Mutating a Minibinder Against Treponema FlgN

The target is FlgN from Treponema, a protein of the flagellar system, and the sequence used may represent just one domain.

Target sequence: MNFTENHRADLAEVLVNLEGVLDAILVKQNEIHECVRERRWSDLEENLCKIRTLSDSFVNLDKKREILAGDDKSIYMDKNISPVFTSVRSKLMKSKIENEALAKYVQSAQKFVYGVIERCTPQQRTPVYTRTGQLRKSSAPSLIVNAVF

The starting binder has 69 residues, with two helices joined by a long loop.

Starting sequence: MSKLEKAAIAVEKLAGQISYEKERFPRPWKFDSGEDGEDGMSEEEKKLLKEKTKESIKEAEELKKDLLS

A model of the two together, with the target as the first chain:
């Protein structure tokens, strides 16, 4: 049926485009890692903006893939689809691995940064009247918990 | 801006991007017949994750040393 073959060709094209976007994402993730390692914070911010755009492109392409494939899981076993699908899956997993590793960096760095702030906060405080002092009395524990984890 | 403040801002921006990626990066679209371990990871992928995680933790420790200097 021509309609079914056109859907498979469209799906294969979307998968090739996903593969290309993932390649760009993986390159950018490596550049972000280098910025983190070298503490080049301004370059990091620039690269975070760029990877956000690539991630948005990925999401749009993945929505097209989902619509074209529908609920038919067996379409990915097709001989013309399976090789590019396997490649996309492999690159997606590599990107997820990079993101998970970066998450561990962030968790450890947050825990340390907010631990340093806590140790450097003066222990002694004189009582402070209510205008701004109420906020000082009640804020610290929840901020530290959020920062550590 | 102090070195600590710059690092804190950068780490928070990284956290935001990581959360953005986790929310949007996609549902499993693999449907091979078995479970794939940690989200369908092969043994090679699990090994890579462990290696990358160790590197990331070491880099966080080096940040700590730099901020204490």
């Amino acid at each position: 049926m021509n309609f079914t073959e056109n859907h498979r060709a469209d799906l294969a094209e979307v998968l090739v485009n996903l593969e290309g976007v993932l390649d760009a994402i993986l390159v950018k993730q490596n550049e972000i890692h280098e910025c983190v390692r070298e503490r080049r914070w301004s370059d990091l911010e620039e690269n975070l903006c760029k990877i956000r755009t690539l991630s948005d492109s990925f999401v749009n392409l993945d929505k097209k893939r989902e619509i074209l494939a529908g609920d038919d899981k067996s379409i990915y076993m097709d001989k013309n689809i399976s090789p590019v699908f396997t490649s996309v899956r492999s690159k997606l997993m590599k990107s997820k691995i990079e993101n998970e590793a970066l998450a561990k960096y962030v968790q450890s760095a947050q825990k340390f940064v907010y631990g340093v702030i806590e140790r450097c906060t003066p222990q002694q405080r004189t009582p402070v009247y209510t205008r701004t002092g109420q906020l000082r009395k009640s804020s610290a524990p929840s901020l530290i918990v959020n920062a550590v984890f | 801006m102090s070195k600590l403040e710059k690092a804190a801002i950068a780490v928070e921006k990284l956290a935001g991007q990581i959360s953005y990626e986790k929310e949007r990066f996609p549902r499993p679209w693999k449907f091979d017949s078995g479970e794939d371990g940690e989200d369908g990871m092969s043994e090679e992928e699990k090994k890579l994750l462990k290696e990358k995680t160790k590197e990331s933790i070491k880099e966080a420790e080096e940040l700590k040393k730099d901020l204490l200097s």

The site on FlgN is almost entirely helical. It combines nonpolar side chains, such as Phe58, Leu92, Ile97 and Leu102, with charged ones, such as Arg39, Asp56 and Arg89. All structures here are computed models of the complex, and all binding outcomes are predictions drawn from them, not measurements. Each design mutates the running best, initially the starting binder, and is compared with it.

1. Once Phe31→Val and Ala60→Asp are introduced, the predicted interaction weakens greatly. In the starting binder, loop residue Phe31 rests on target Lys73 and Tyr76, while Ala60 in helix 2 lies against target Tyr105 and Ser108. The variant has no reliable pose. Losing an aromatic ring or pressing a charge into a close contact could each be responsible, and neither mutation is kept.

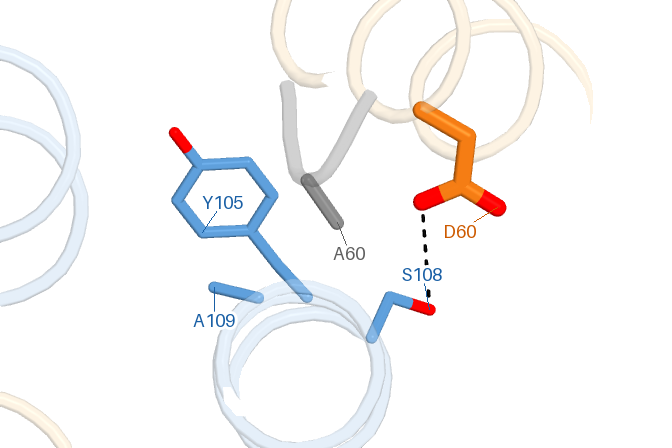
Ala60→Asp beside target Tyr105, Ser108 and Ala109, with the old side chain gray, the new one orange and target residues blue. Only one of the repeated predictions is pictured each time, with dashes for its possible hydrogen bonds; the discussion ignores those that don't recur across predictions.

2. The takeaway for Trp29→Gln with Met41→Tyr is that predicted binding deteriorates sharply. Both positions lie in the loop, where Trp29 contacts target Leu18, Phe58, Arg65, Val88 and Leu92, and Met41 meets target Met93. No dependable placement emerges for the variant. Glutamine seems a poor substitute for a broad ring on this largely nonpolar patch, though the tyrosine may also contribute. Both are discarded.

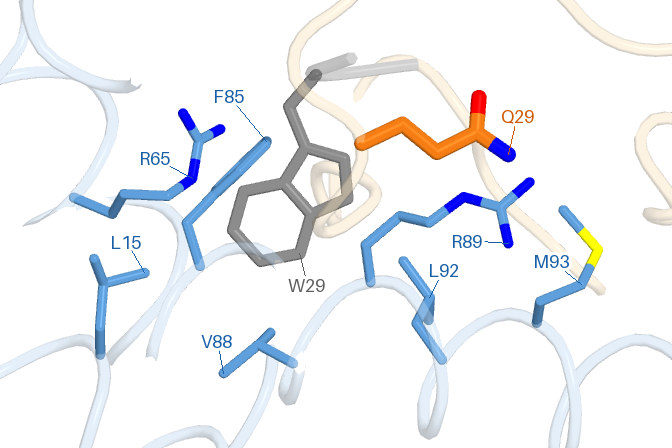
Trp29→Gln, superposed on the running best, near target Arg65, Val88 and Leu92.

3. The Phe25→Tyr variant has far lower predicted affinity than the running best. Phe25, in the loop, nestles among target Ile25, Ser55, Phe58 and Leu92. Tyrosine instead hydrogen-bonds to target Asp62 and Arg65, with the binder in a different pose. The original pocket probably accommodates an added hydroxyl poorly, and the new hydrogen bonds do not compensate. Phenylalanine stays.

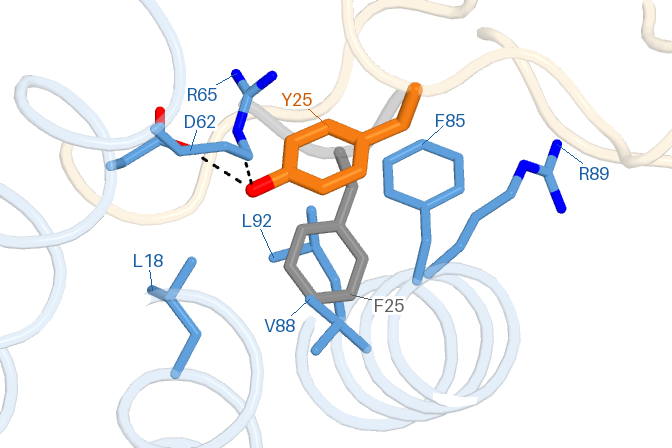
Phe25→Tyr, with the two binders superposed, near target Asp62, Arg65, Arg89 and Leu92.

4. Relative to the running best, Ser56→Asp is predicted to make a much poorer binder. Ser56, in helix 2, hydrogen-bonds to the backbone of target Ala101 and sits against target Tyr105. With aspartate, the binder cannot be placed with confidence. A charge so close to the target's backbone is plausibly hard to accommodate, and serine is retained.

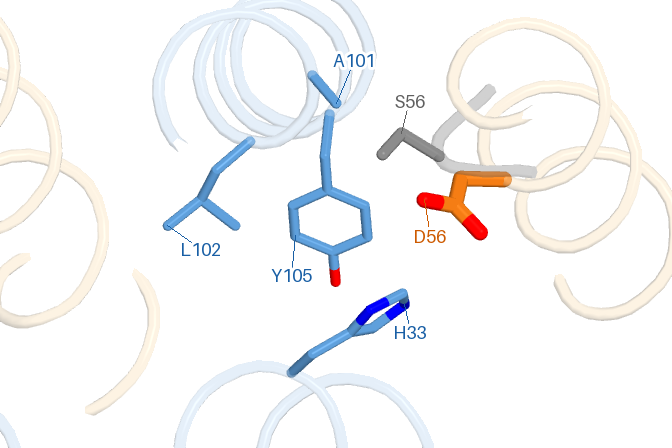
Ser56→Asp, superposed on the running best, near target His33, Ala101, Leu102 and Tyr105.

5. When you put Tyr20→Lys and Met41→Gln into the binder, predicted affinity falls steeply. Tyr20, in helix 1, leans on target Arg52 and hydrogen-bonds to target Asp56. Lysine finds no lasting partner, despite that nearby acid, and the binder adopts another pose. Gln41 still meets target Met93, which makes the loss of tyrosine the likelier cause without proving it. The pair is dropped.

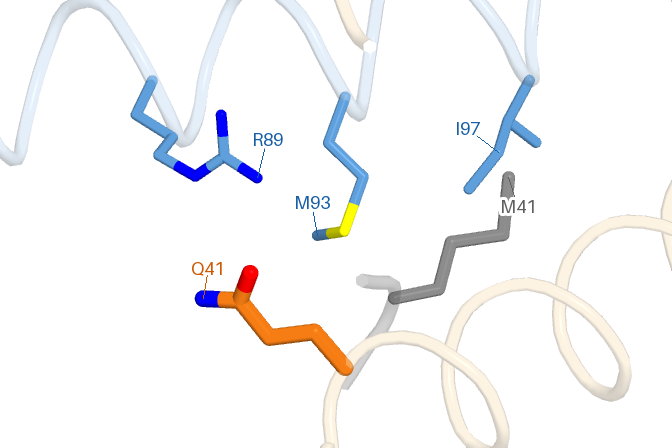
Met41→Gln beside target Arg89, Met93 and Ile97.

6. Once Phe25→Trp and Leu63→Asp are introduced, the modeled interaction weakens severely. In an altered pose, Trp25 leaves target Ile25, Ser55 and Phe58 for a patch including Leu15, Leu18 and Phe85. In helix 2, Asp63 trades leucine's contact with target Arg39 for a salt bridge to Arg37 and a hydrogen bond to Tyr105. Together with design 3, this suggests that the pocket fits nothing larger than phenylalanine, although Asp63 may share the blame. Neither mutation is kept.

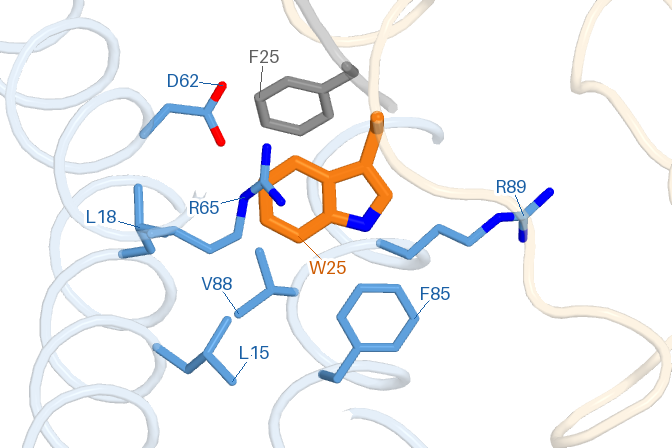
Phe25→Trp, with the two binders superposed, near target Leu15, Leu18, Phe85 and Val88.

7. For Pro26→Lys with Ser56→Pro, the takeaway is that predicted binding holds steady. Loop residue 26 loses its contact with target Phe58. Pro56 gives up serine's hydrogen bond but fits against target Ala101 and Tyr105. Elsewhere, binder Arg24 exchanges its salt bridge to target Asp56 for contacts with Ile25 and Phe58. Serine's hydrogen bond thus appears dispensable, pointing to charge or shape as the trouble in design 4. The running best is unchanged.

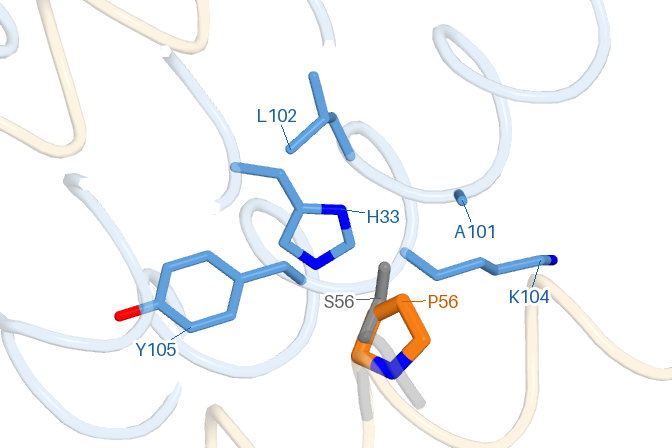
Ser56→Pro beside target Ala101, Lys104 and Tyr105.

8. The variant carrying Tyr20→Gly and Ala60→Ser shows far lower predicted affinity. It yields no trustworthy pose. Glycine removes the side chain that meets target Arg52 and Asp56, and it tends to destabilize helices. Serine adds polarity where alanine meets target Tyr105 and Ser108. The effects cannot be separated, and both mutations are set aside.

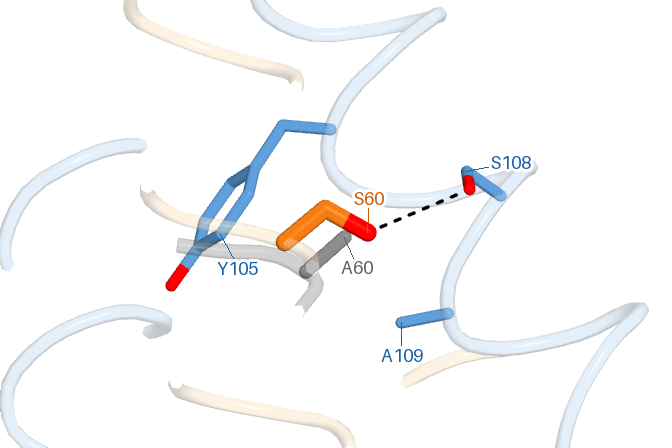
Ala60→Ser beside target Tyr105, Ser108 and Ala109.

9. Compared with the running best, Glu45→Gln gives a much poorer binder in the prediction. Glu45, in helix 2, forms a salt bridge with target Arg89 while lying against Met93 and Ile97. Glutamine preserves the packing but loses the bridge. The pose shifts, and the backbone of binder Gly40 also releases Arg89. Because the two side chains are nearly the same shape, the negative charge is probably what matters. Glutamate stays.

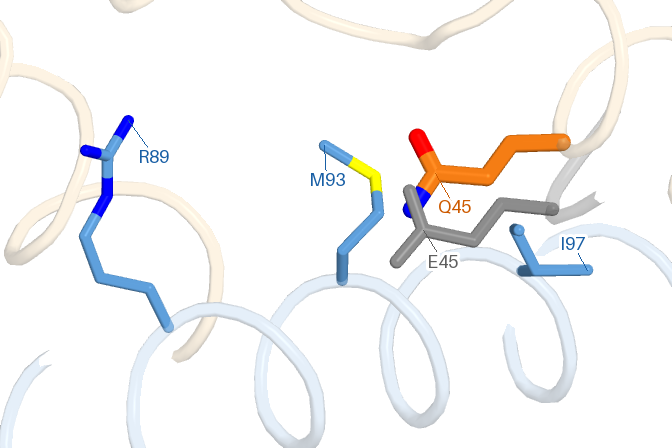
Glu45→Gln beside target Arg89, Met93 and Ile97.

10. With Leu48→Pro in the binder, predicted affinity drops a long way. Leu48, in helix 2, rests on target Ile97, whereas proline makes no persistent contact and the binder sits differently. Proline lacks the backbone NH that a helix needs, so it may distort this segment as well as remove a nonpolar contact. Leucine is retained.

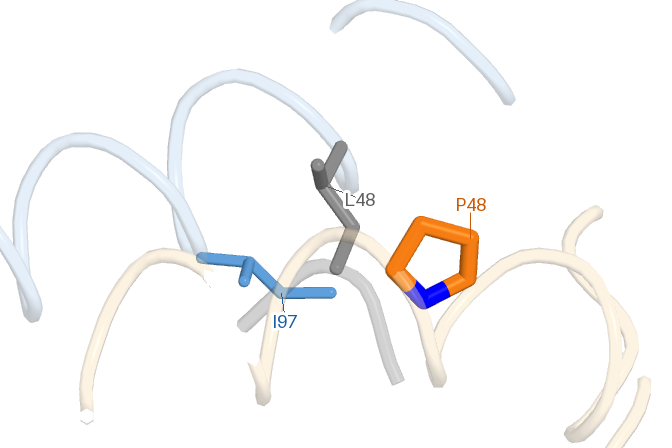
Leu48→Pro beside target Ile97.

11. Once Ile18→Ala is introduced, the predicted interaction strengthens. Ile18, in helix 1, presses on target Leu102, Ala103 and Val106. Alanine keeps the Ala103 contact, and its backbone hydrogen-bonds to target Asn99. Binder Glu21 also reaches Asn99, and binder Phe25 and Pro26 gain backbone hydrogen bonds to target Lys96, although some packing elsewhere is lost. The smaller side chain may let the helix settle closer. This design becomes the running best.

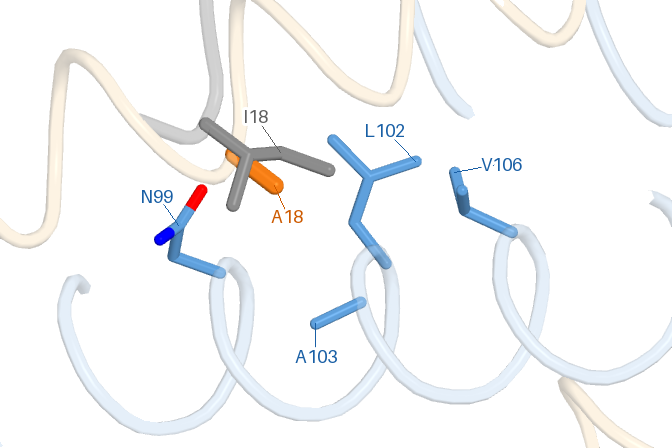
Ile18→Ala beside target Asn99, Leu102, Ala103 and Val106.

12. The takeaway for Tyr20→Gln with Lys30→Gln is a large deterioration in predicted binding. Tyr20 engages target Arg52 and Asp56, whereas loop residue Lys30 only grazes target Lys73. The variant has no convincing pose and is discarded. Every design replacing Tyr20 has fared badly, which implicates its ring and hydroxyl, though a second mutation is present each time.

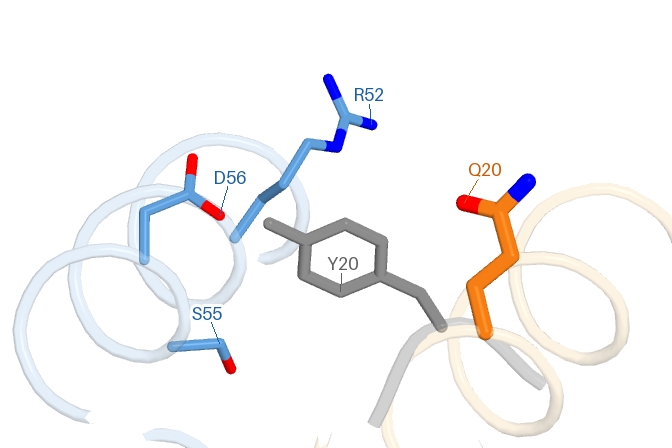
Tyr20→Gln beside target Arg52, Ser55 and Asp56.

13. The variant with Glu5→Pro and Asp32→Glu has predicted affinity similar to the running best. Early in helix 1, Glu5 merely brushes target Leu143, while proline contacts Val148. In the loop, the longer Glu32 makes a salt bridge with target Arg89, which aspartate scarcely reaches. However, binder Phe25 and Pro26 lose their backbone hydrogen bonds to target Lys96. Gains and losses may cancel, and the pair is not carried forward.

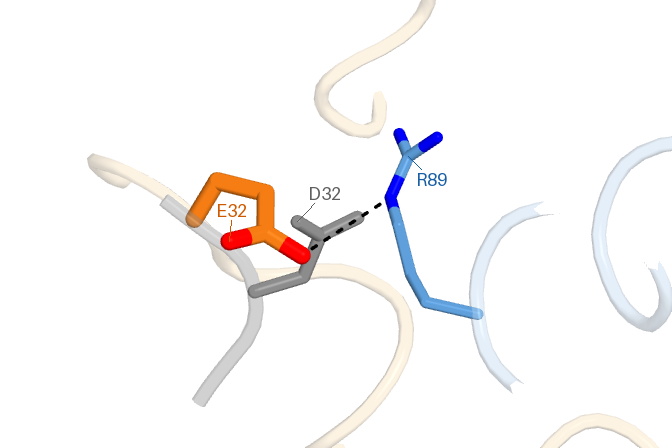
Asp32→Glu beside target Arg89.

14. Relative to the running best, Arg24→Lys with Pro28→Val makes a better predicted binder. At the end of helix 1, lysine gives up arginine's salt bridge to target Asp56 and only skims Val59. In the loop, Val28 lies against target Arg89 and Leu92, where proline had no stable contact. Binder Gln17 and Glu21 gain hydrogen bonds to target Ser55 and Ser95, respectively, while binder Trp29 leaves target Phe58 and Val88. Valine's packing is a plausible cause, but neither mutation is tested alone. Both join Ala18 in the running best.

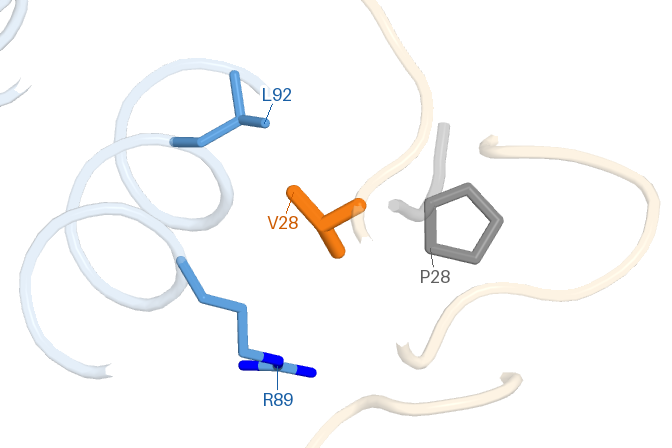
Pro28→Val, with the two binders superposed, near target Arg89 and Leu92.

15. When you put Glu5→Leu and Ala7→Gln into helix 1, predicted affinity falls. Position 5 has no consistent partner before or after, and Gln7 packs against target Trp41, which alanine hardly reaches. Farther away, binder Glu59 gains a salt bridge to target Arg37, and binder Glu62 loses its backbone hydrogen bond to target Arg39. These contacts do not clearly explain the decline. Neither mutation is kept.

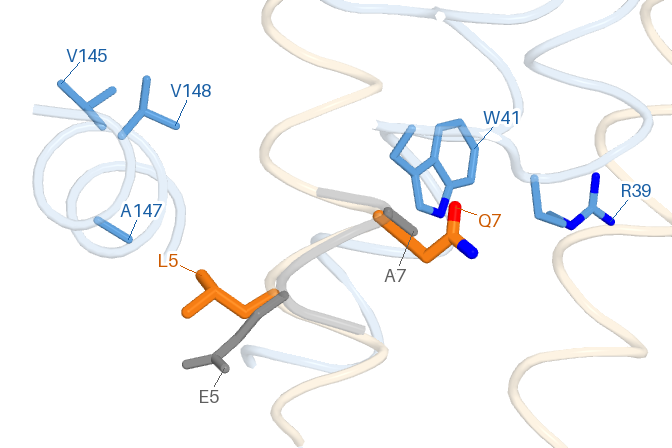
Ala7→Gln and Glu5→Leu near target Arg39, Trp41 and Val148.

16. Once Glu12→Gln is introduced, the predicted interaction persists about as before. Glu12, in helix 1, hydrogen-bonds to target Gln110 and Tyr114, while glutamine holds neither. Binder Trp29 and Ala60 pick up packing elsewhere. Unlike the salt bridge in design 9, these hydrogen bonds seem to add little or to be readily offset. The running best stands.

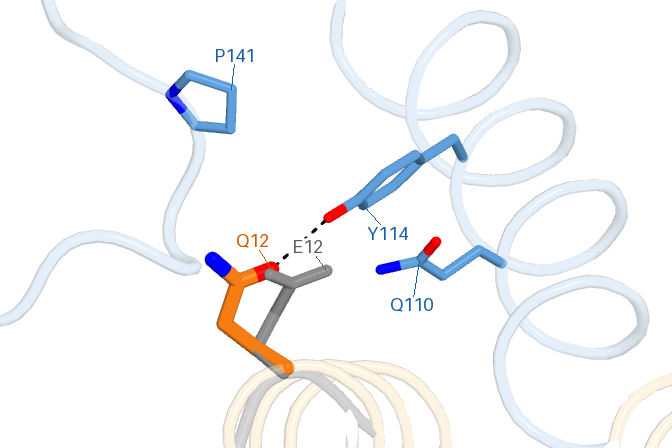
Glu12→Gln near target Gln110, Tyr114 and Pro141.

17. For Glu59→Leu with Leu63→His, both in helix 2, the takeaway is that predicted binding deteriorates. Leu59 loses glutamate's hydrogen bond to target His33 and lies against Val36, Arg37 and Tyr105. His63 keeps leucine's contact with target Arg39 and adds hydrogen bonds to Tyr105 and the backbone of Val36. These additions may not repay the lost His33 bond, but the mutations are not tested separately. Both are dropped.

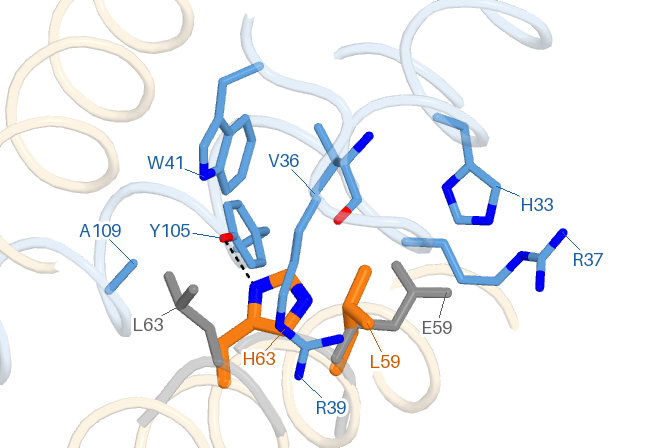
Leu63→His and Glu59→Leu near target His33, Val36, Arg39 and Tyr105.

18. The Asp66→Ala variant is similar to the running best in predicted affinity. Near the end of helix 2, alanine replaces a salt bridge to target Arg39 with simple packing on the same residue, and binder Glu62 loses its backbone hydrogen bond there. An ion pair at the rim is probably well solvated and worth little. The mutation is not carried forward.

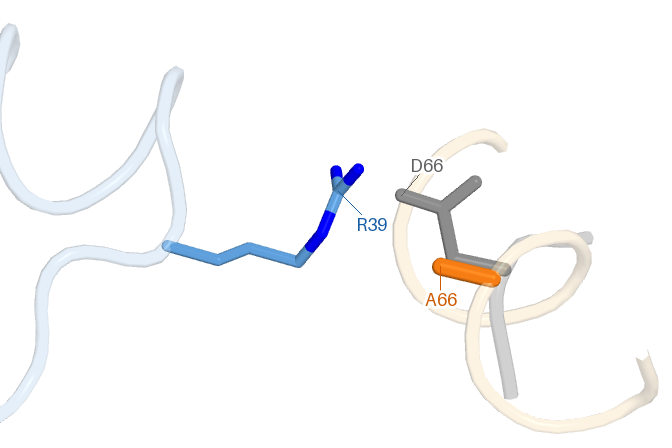
Asp66→Ala beside target Arg39.

The best design overall is design 14, which carries Ile18→Ala, Arg24→Lys and Pro28→Val. It is predicted to bind better than the starting binder, with a confidently modeled interface.

Final sequence: MSKLEKAAIAVEKLAGQASYEKEKFPRVWKFDSGEDGEDGMSEEEKKLLKEKTKESIKEAEELKKDLLS

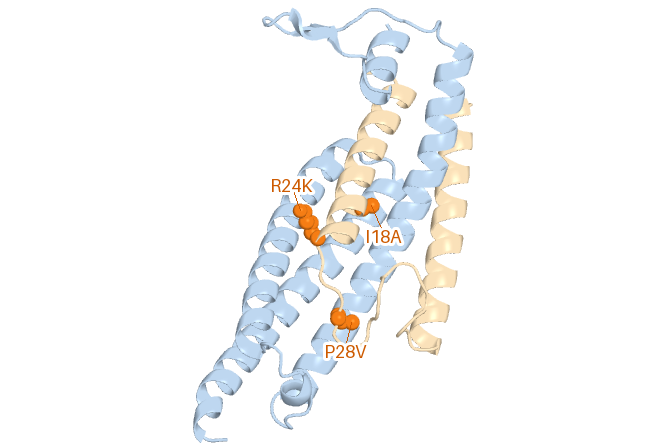
The final complex, with the target pale blue, the binder pale orange and side chains that differ from the start as orange spheres.

The predictions favor a binder that engages FlgN with both helices and the loop. The clearest preferences, each isolated by a single mutation, are phenylalanine at 25 against target Phe58 and Leu92, a negative charge at 45 facing target Arg89, and small alanine at 18 beside target Asn99 and Ala103. Leucine suits position 48 on target Ile97, and a compact, uncharged residue suits 56 near target Ala101.

Evidence from paired mutations is less direct. It favors tyrosine at 20 against target Arg52 and Asp56, and valine at 28 together with lysine at 24. It also supports keeping Trp29, Ala60 and Glu59, although Trp29 loses target contacts in the best design. The polar contacts of binder Glu12 and Asp66 appear individually expendable.

The predictions argue against larger rings at 25, aspartate at 56, neutralizing 45 and proline at 48. On this target, added contacts alone do not ensure better predicted binding, and the favored designs preserve the fit of these central side chains.